# A helical minibinder against a DUF5655 domain-containing protein

The chemical problem at this site on the DUF5655 domain-containing protein was its mixed surface. Nonpolar side chains lay among acids, lysines and loop backbone, so a binder had to cover the greasy parts while compensating polar groups for the water they gave up.

Target sequence: MEIDSVIKEANSIADKYSLELIKIDRTDNTISLRLIIDNEVFIKIYGNTEKDKLNLTLVFRRKRIYGCDSESGKNHCHPFDDPDRHIFIKGRKSIQEFVQESMKFLEETCLL

Starting minibinder, 91 residues: MMTSKELYKRLERLVEILEEKAEKNSEAVGELIRKLSKSMKVLKEFAKKEIDSVEDILIAARFMIRRVLRKYRDEFPEEVVEALEEFLKLR

In silico complex, binder last:
Amino acid sequence: MEIDSVIKEANSIADKYSLELIKIDRTDNTISLRLIIDNEVFIKIYGNTEKDKLNLTLVFRRKRIYGCDSESGKNHCHPFDDPDRHIFIKGRKSIQEFVQESMKFLEETCLL
Amino acid sequence: MMTSKELYKRLERLVEILEEKAEKNSEAVGELIRKLSKSMKVLKEFAKKEIDSVEDILIAARFMIRRVLRKYRDEFPEEVVEALEEFLKLR
């Protein structure tokens, strides 16, 4: 995983969804980004290249309502219907897939 | 499934209706038009590259339209509301 590749993918997704992308912080080995959906609603993207970590979080009014974390081959998600639960998954949830699922959920449930 | 060219034309028609029938000085209308126009630019690039996976862009458009309707429905003429709701029927 490369930080510039994460930023490039996030920019492409922001364009497809007409979302604002904010870079919160970047170091040699980490990246923190937000895709802004609405007031107090955003997707947090955190990457750490030393840990081979990608953490994806859908935040709705200060709560994680969906999340996926991958670190060195250990992958799990916190599902929409029970975000405190850990569901182990076989592969890394991609940023593209996570954003699509999040936007589908928000659109379908009319939370906004 | 809808192609990039077909979705482009549907968004183009919707933007035309918004520009003709909705109050142009409304910040909500201007923002929606700007975002839908951005989606149209992306679809134009998809058409050039013969990319036929447009689901992300359709979800984004539906999301933006639902959000605008929920917040600003009473600010729109009935014809505009009907056009937005008709777009929401796309799959």

All structures and outcomes here came from computation rather than measurement.

At the start, binder helix 2 ran past target D15, K16 and S18. Helix 3 reached from target Y17, across M103 and E107, to D38 and the loop bearing C110 and L112. Each candidate was made from the baseline, the best binder up to that point.

## Around the target's S18 loop

The way I saw the prediction, S to D at position 39 with I to V at position 57 was a loss for binding. Binder D39 kept the hydrogen bond to target S18, but the shorter V57 no longer rested on target K16. Although binder L43 and D52 picked up that lysine, K35 let go of target S18 and D56 stopped packing against target Y17. Either mutation could have been responsible, and neither was kept.

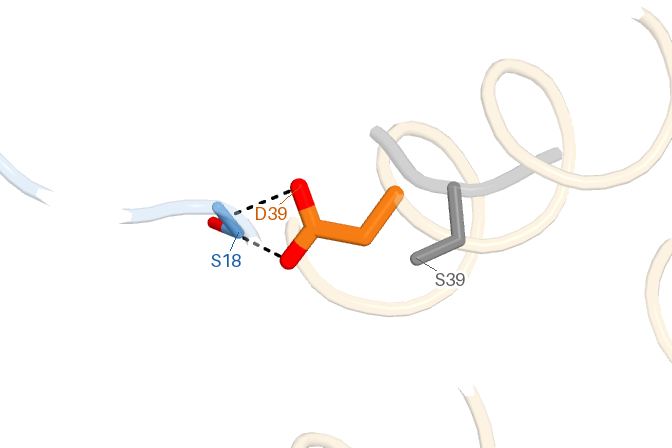
S to D at position 39 beside target S18, with the old side chain gray, the new one orange and the target blue. The close-ups each come from a single predicted structure, whose polar contacts are dashed; only those that persist from model to model count as bonds in the text.

With K to R at position 38, predicted engagement of the target intensified. This helix 2 residue kept its salt bridge to target D15 and its packing against S18, and added hydrogen bonds to the target backbone at A14 and L19. Arginine's broad guanidinium group probably served several acceptors at once. This became the baseline.

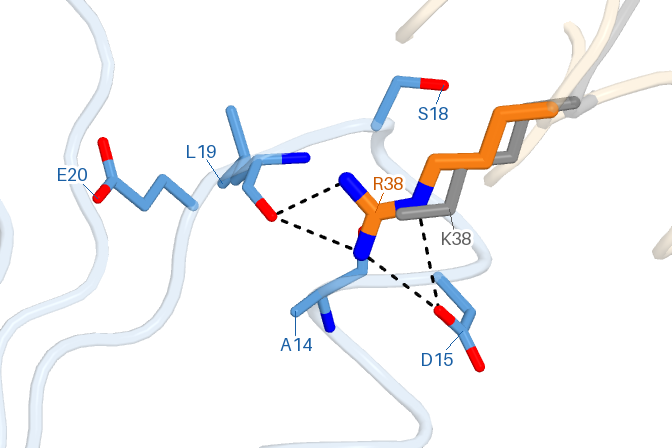
K to R at position 38, with target A14, D15, S18, L19 and E20.

## Helix 3 over the target's Y17 and M103

When the binder took on S to A at position 39 and A to H at position 60, its predicted engagement was severely impaired. No reliable complex emerged. Alanine could not make serine's hydrogen bond to target S18, and histidine may have been too large where binder A60 had met target Y17. Both were discarded.

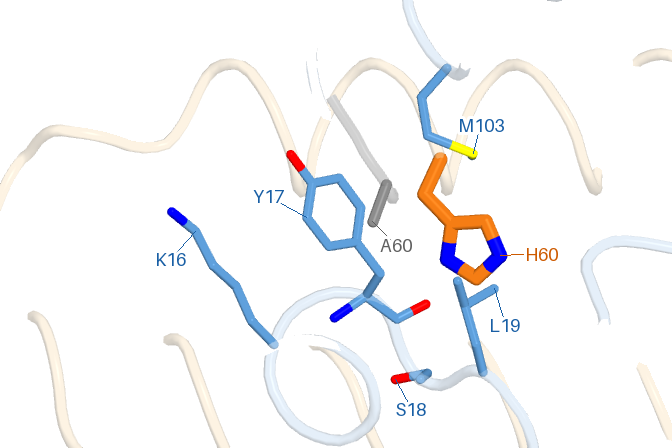
A to H at position 60, with target K16, Y17, S18, L19 and M103.

Modelling suggested that S to A at position 39 with D to P at position 56 greatly hindered recognition of the target. The binder could not be placed with confidence, and the baseline stood. Its D56 had paired with target K16 and hydrogen-bonded to Y17, Q96 and Q100, a network that proline's side chain could not supply, though this candidate did not isolate that cost.

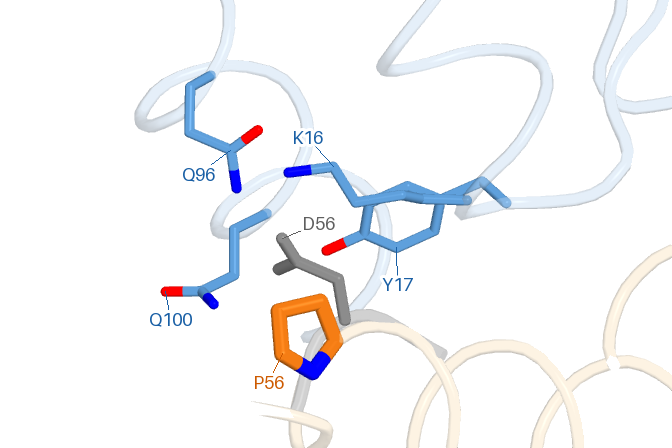
D to P at position 56, laid onto the earlier pose, with target K16, Y17, Q96 and Q100.

When K to R at position 35 and F to L at position 63 were introduced, the predicted complex was tighter. Binder R35 kept its backbone hydrogen bond to target S18 and exchanged packing for a bond to that residue's backbone. Binder L63 still lay against target M103, L106 and E107 but gave up I37 and L112. Nearby, binder I59 traded target Y17 and Q100 for E107, and S39 lost its hydrogen bond. These mixed changes did not clearly explain the gain. Both mutations were carried forward.

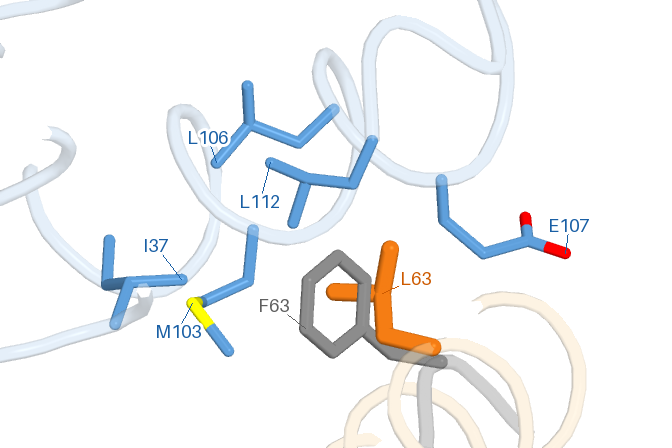
F to L at position 63, with target I37, M103, L106, E107 and L112.

## Along helix 3 to the target's C-terminal loop

The predicted effect of I to D at position 57 with R to H at position 70 was much weaker binding. Binder D57 formed a salt bridge with target K16, but H70 lost arginine's hydrogen bonds to the backbone of target C110 and L112. The pose shifted, breaking the bonds from binder R35 to target S18 and from R38 to target A14. The new ion pair apparently could not compensate, and neither mutation stayed.

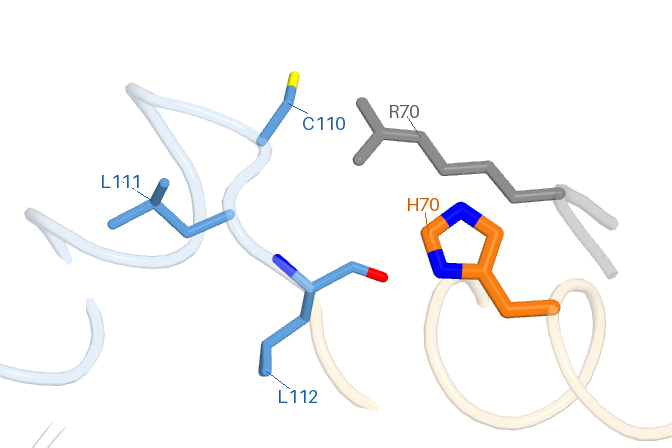
R to H at position 70, with target C110, L111 and L112.

As I read the model, I to T at position 59 with R to E at position 70 was a heavy loss for binding. With no trustworthy pose, I could only infer why: threonine offered less nonpolar surface to target M103, K104 and E107, and glutamate could not donate hydrogen bonds to the loop backbone. The pair was dropped.

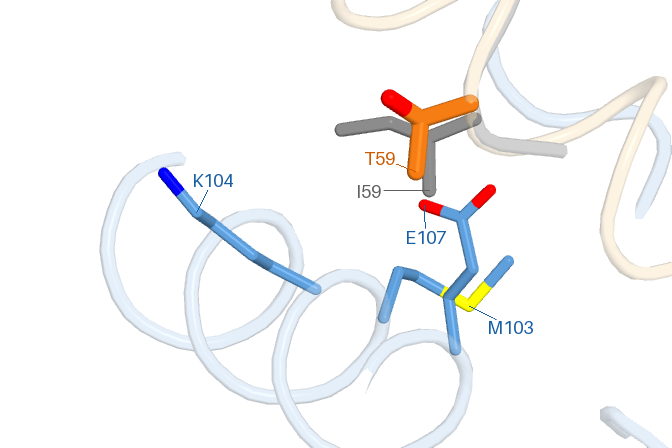
I to T at position 59, with target M103, K104 and E107.

With S to Y at position 39 and A to F at position 60, computed engagement waned sharply, and the baseline held. Binder S39 had only grazed target S18, while A60 sat against target Y17. The aromatic rings may have crowded that region, but there was no dependable structure to check.

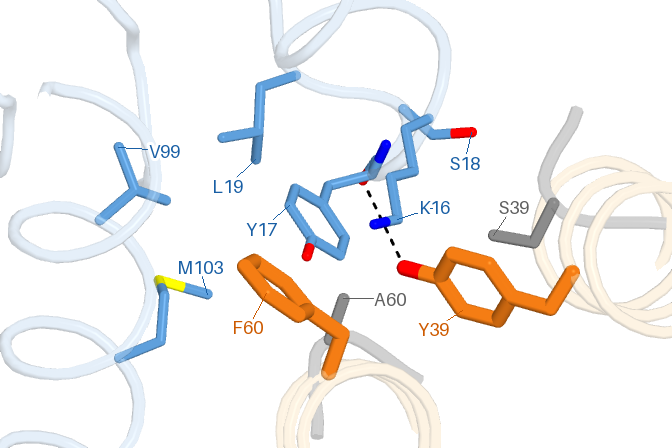
A to F at position 60 and S to Y at position 39, with target K16, Y17, S18, L19, V99 and M103.

Once the binder took on D to P at position 56 and R to K at position 70, its expected engagement was badly impaired. Binder P56 still touched target Y17, and K70 still touched target L112, but both positions lost their polar bonds. Binder R66 also lost its salt bridge to target E107. Packing alone seemed a poor substitute, and the candidate was set aside.

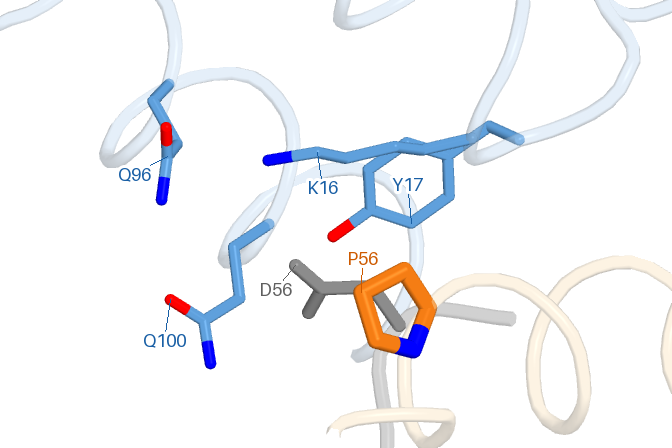
D to P at position 56, with target K16, Y17, Q96 and Q100.

The model suggested that A to H at position 60, on its own, strongly hindered recognition. It yielded no convincing pose and was not kept. Histidine was thus enough to do the damage, plausibly because there was little room against target Y17.

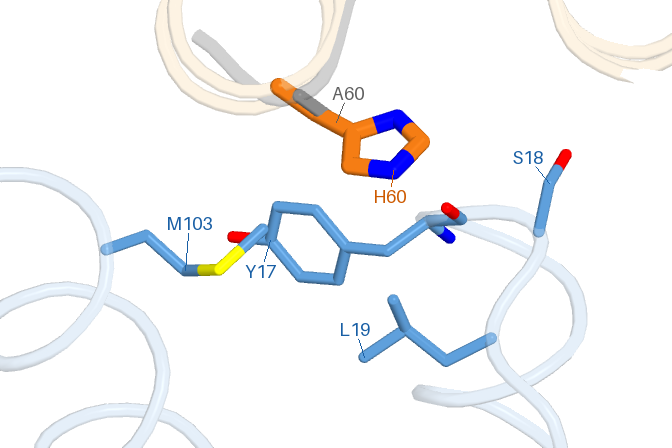
A to H at position 60, with target Y17, S18, L19 and M103.

## The charged flanks and the helix face between them

To my eye, E to R at position 31 was a large predicted loss for binding, and it was discarded. Binder E31, on helix 2, had made no lasting contact with the target, and the variant's placement was uncertain, so the contacts did not explain this result.

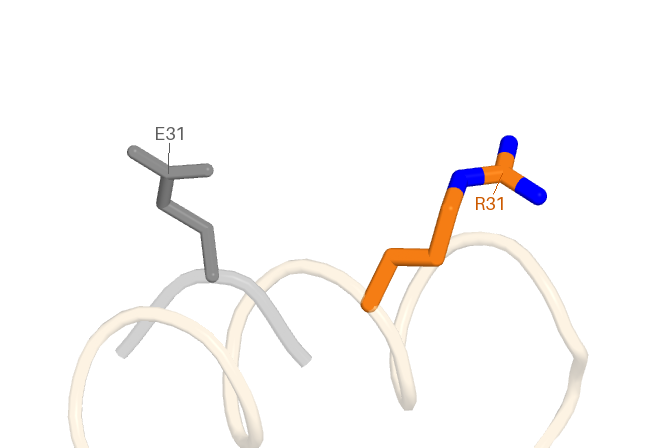
E to R at position 31, laid onto the earlier pose, with no target residue close enough to draw.

With R to L at position 67, modelled engagement fell steeply. Leucine lay against target D38 and L112 but could not keep arginine's salt bridge to D38. Binder K71 took up that acid, while D56 lost its hydrogen bond to target Q96. I suspected that the acid was better served by a charge at position 67, where arginine was retained.

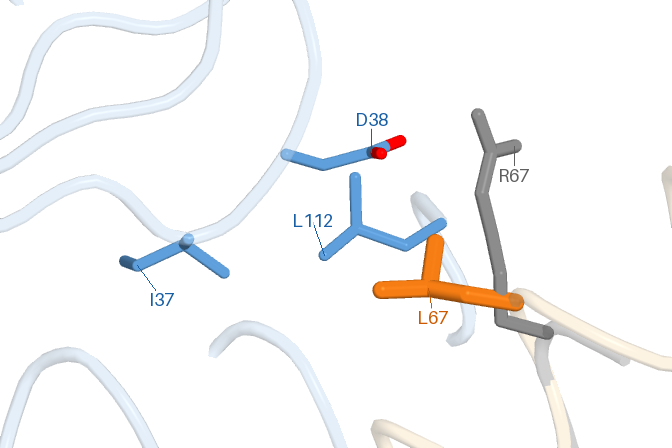
R to L at position 67, with target I37, D38 and L112.

When the binder acquired R to I at position 38 and I to K at position 59, predicted engagement was greatly impaired. No credible pose resulted, and both were dropped. Isoleucine could not reproduce arginine's polar bonds to target A14, D15 and L19, and lysine presumably put an unwelcome positive charge beside target M103 and K104.

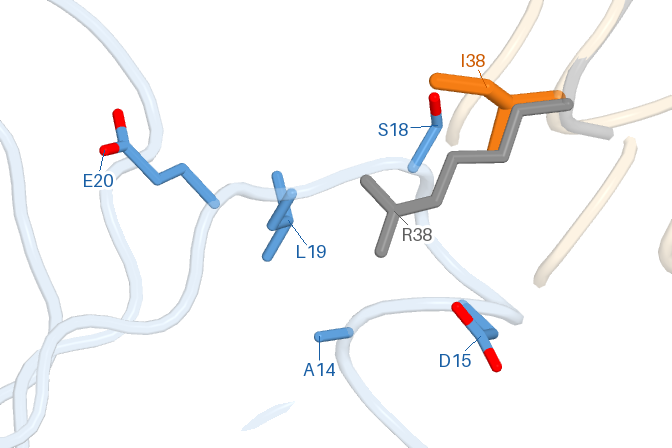
R to I at position 38, laid onto the earlier pose, with target A14, D15, S18, L19 and E20.

Modelling indicated that R to N at position 38 with I to L at position 57 seriously hindered recognition. Binder N38 hydrogen-bonded to target S18 and the D15 backbone, but the salt bridge and the bonds to A14 and L19 were gone. Binder L57 added packing against target Y17, while V42 lost target D15 and D56 lost target Q96. The short, neutral amide probably accounted for part of the decline. The baseline was unchanged.

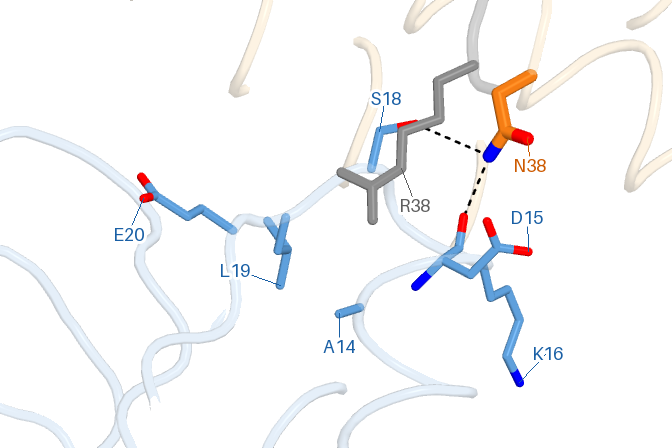
R to N at position 38, with target A14, D15, K16, S18, L19 and E20.

When M to R at position 64 and R to K at position 66 were introduced, the computed complex was tighter. Position 64 exchanged packing against target S18 for a hydrogen bond to the backbone of I37, in a target strand. Binder K66 kept the salt bridge and backbone bond to target E107, and packed there instead of on C110. Binder F46 and R67 gained contact with target K16 and L112, respectively. The new backbone bond may have helped, but the credit belonged to the pair, and both were kept.

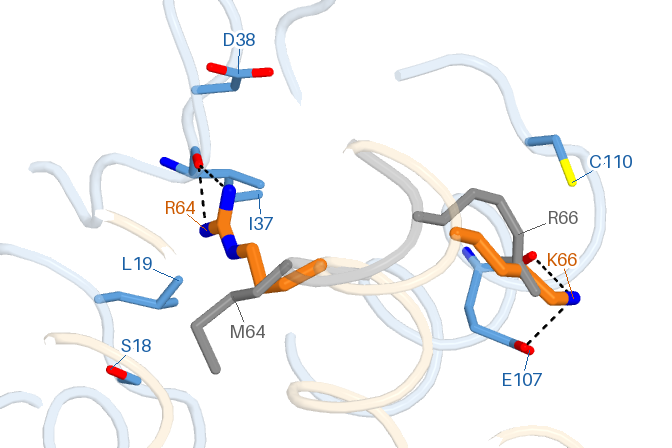
M to R at position 64 and R to K at position 66, with target S18, L19, I37, D38, E107 and C110.

The expected effect of A to D at position 60 was far weaker binding, and alanine stayed. Aspartate still met target Y17, and binder R70 merely lost its packing against target C110, so the contacts explained little. Partly burying an unpaired charge was a plausible cost.

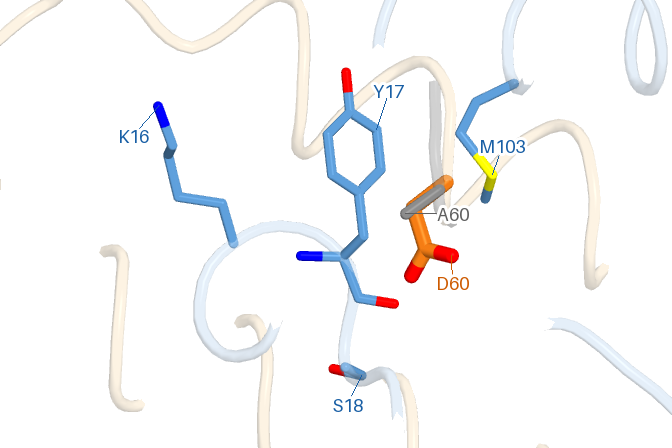
A to D at position 60, with target K16, Y17, S18 and M103.

## The whole interface

The best design carried R35, R38, L63, R64 and K66. It had a confidently modelled interface and was predicted to bind far better than the start.

Final sequence: MMTSKELYKRLERLVEILEEKAEKNSEAVGELIRRLSRSMKVLKEFAKKEIDSVEDILIAARLRIKRVLRKYRDEFPEEVVEALEEFLKLR

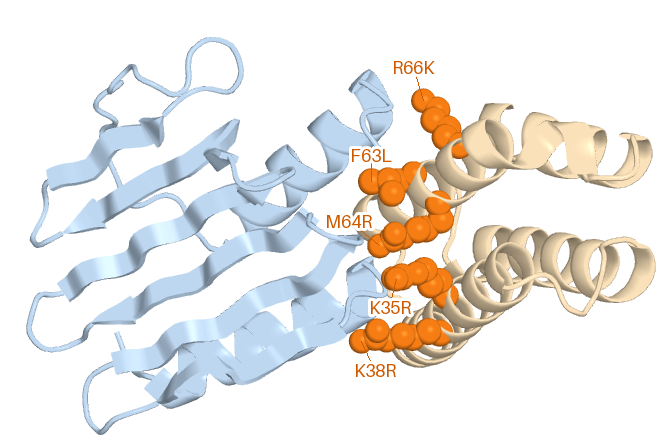
The final complex, with the target pale blue, the binder pale orange and side chains that differ from the start as orange spheres.

The predictions favored long, basic side chains able to reach the target's backbone and acids. The clearest cases were binder R38, against target A14, D15 and L19, and binder R67, against target D38. Binder R35, R64 and R70 bonded to the target backbone at S18, I37 and L112, respectively, though each position was varied only alongside another. Binder R62 and K66 paired with target E107.

Between these flanks, the favored design kept binder D56 in its polar network with target K16, Y17, Q96 and Q100. It placed aliphatic I57, I59 and L63 against the target's helices, and a small A60 against target Y17.

The predictions argued against bulk or charge at position 60, leucine at 67 and, for unexplained reasons, arginine at 31. On the weaker evidence of paired mutations, they also disfavored proline at 56, polar residues at 59, and giving up arginine at 38 or 70.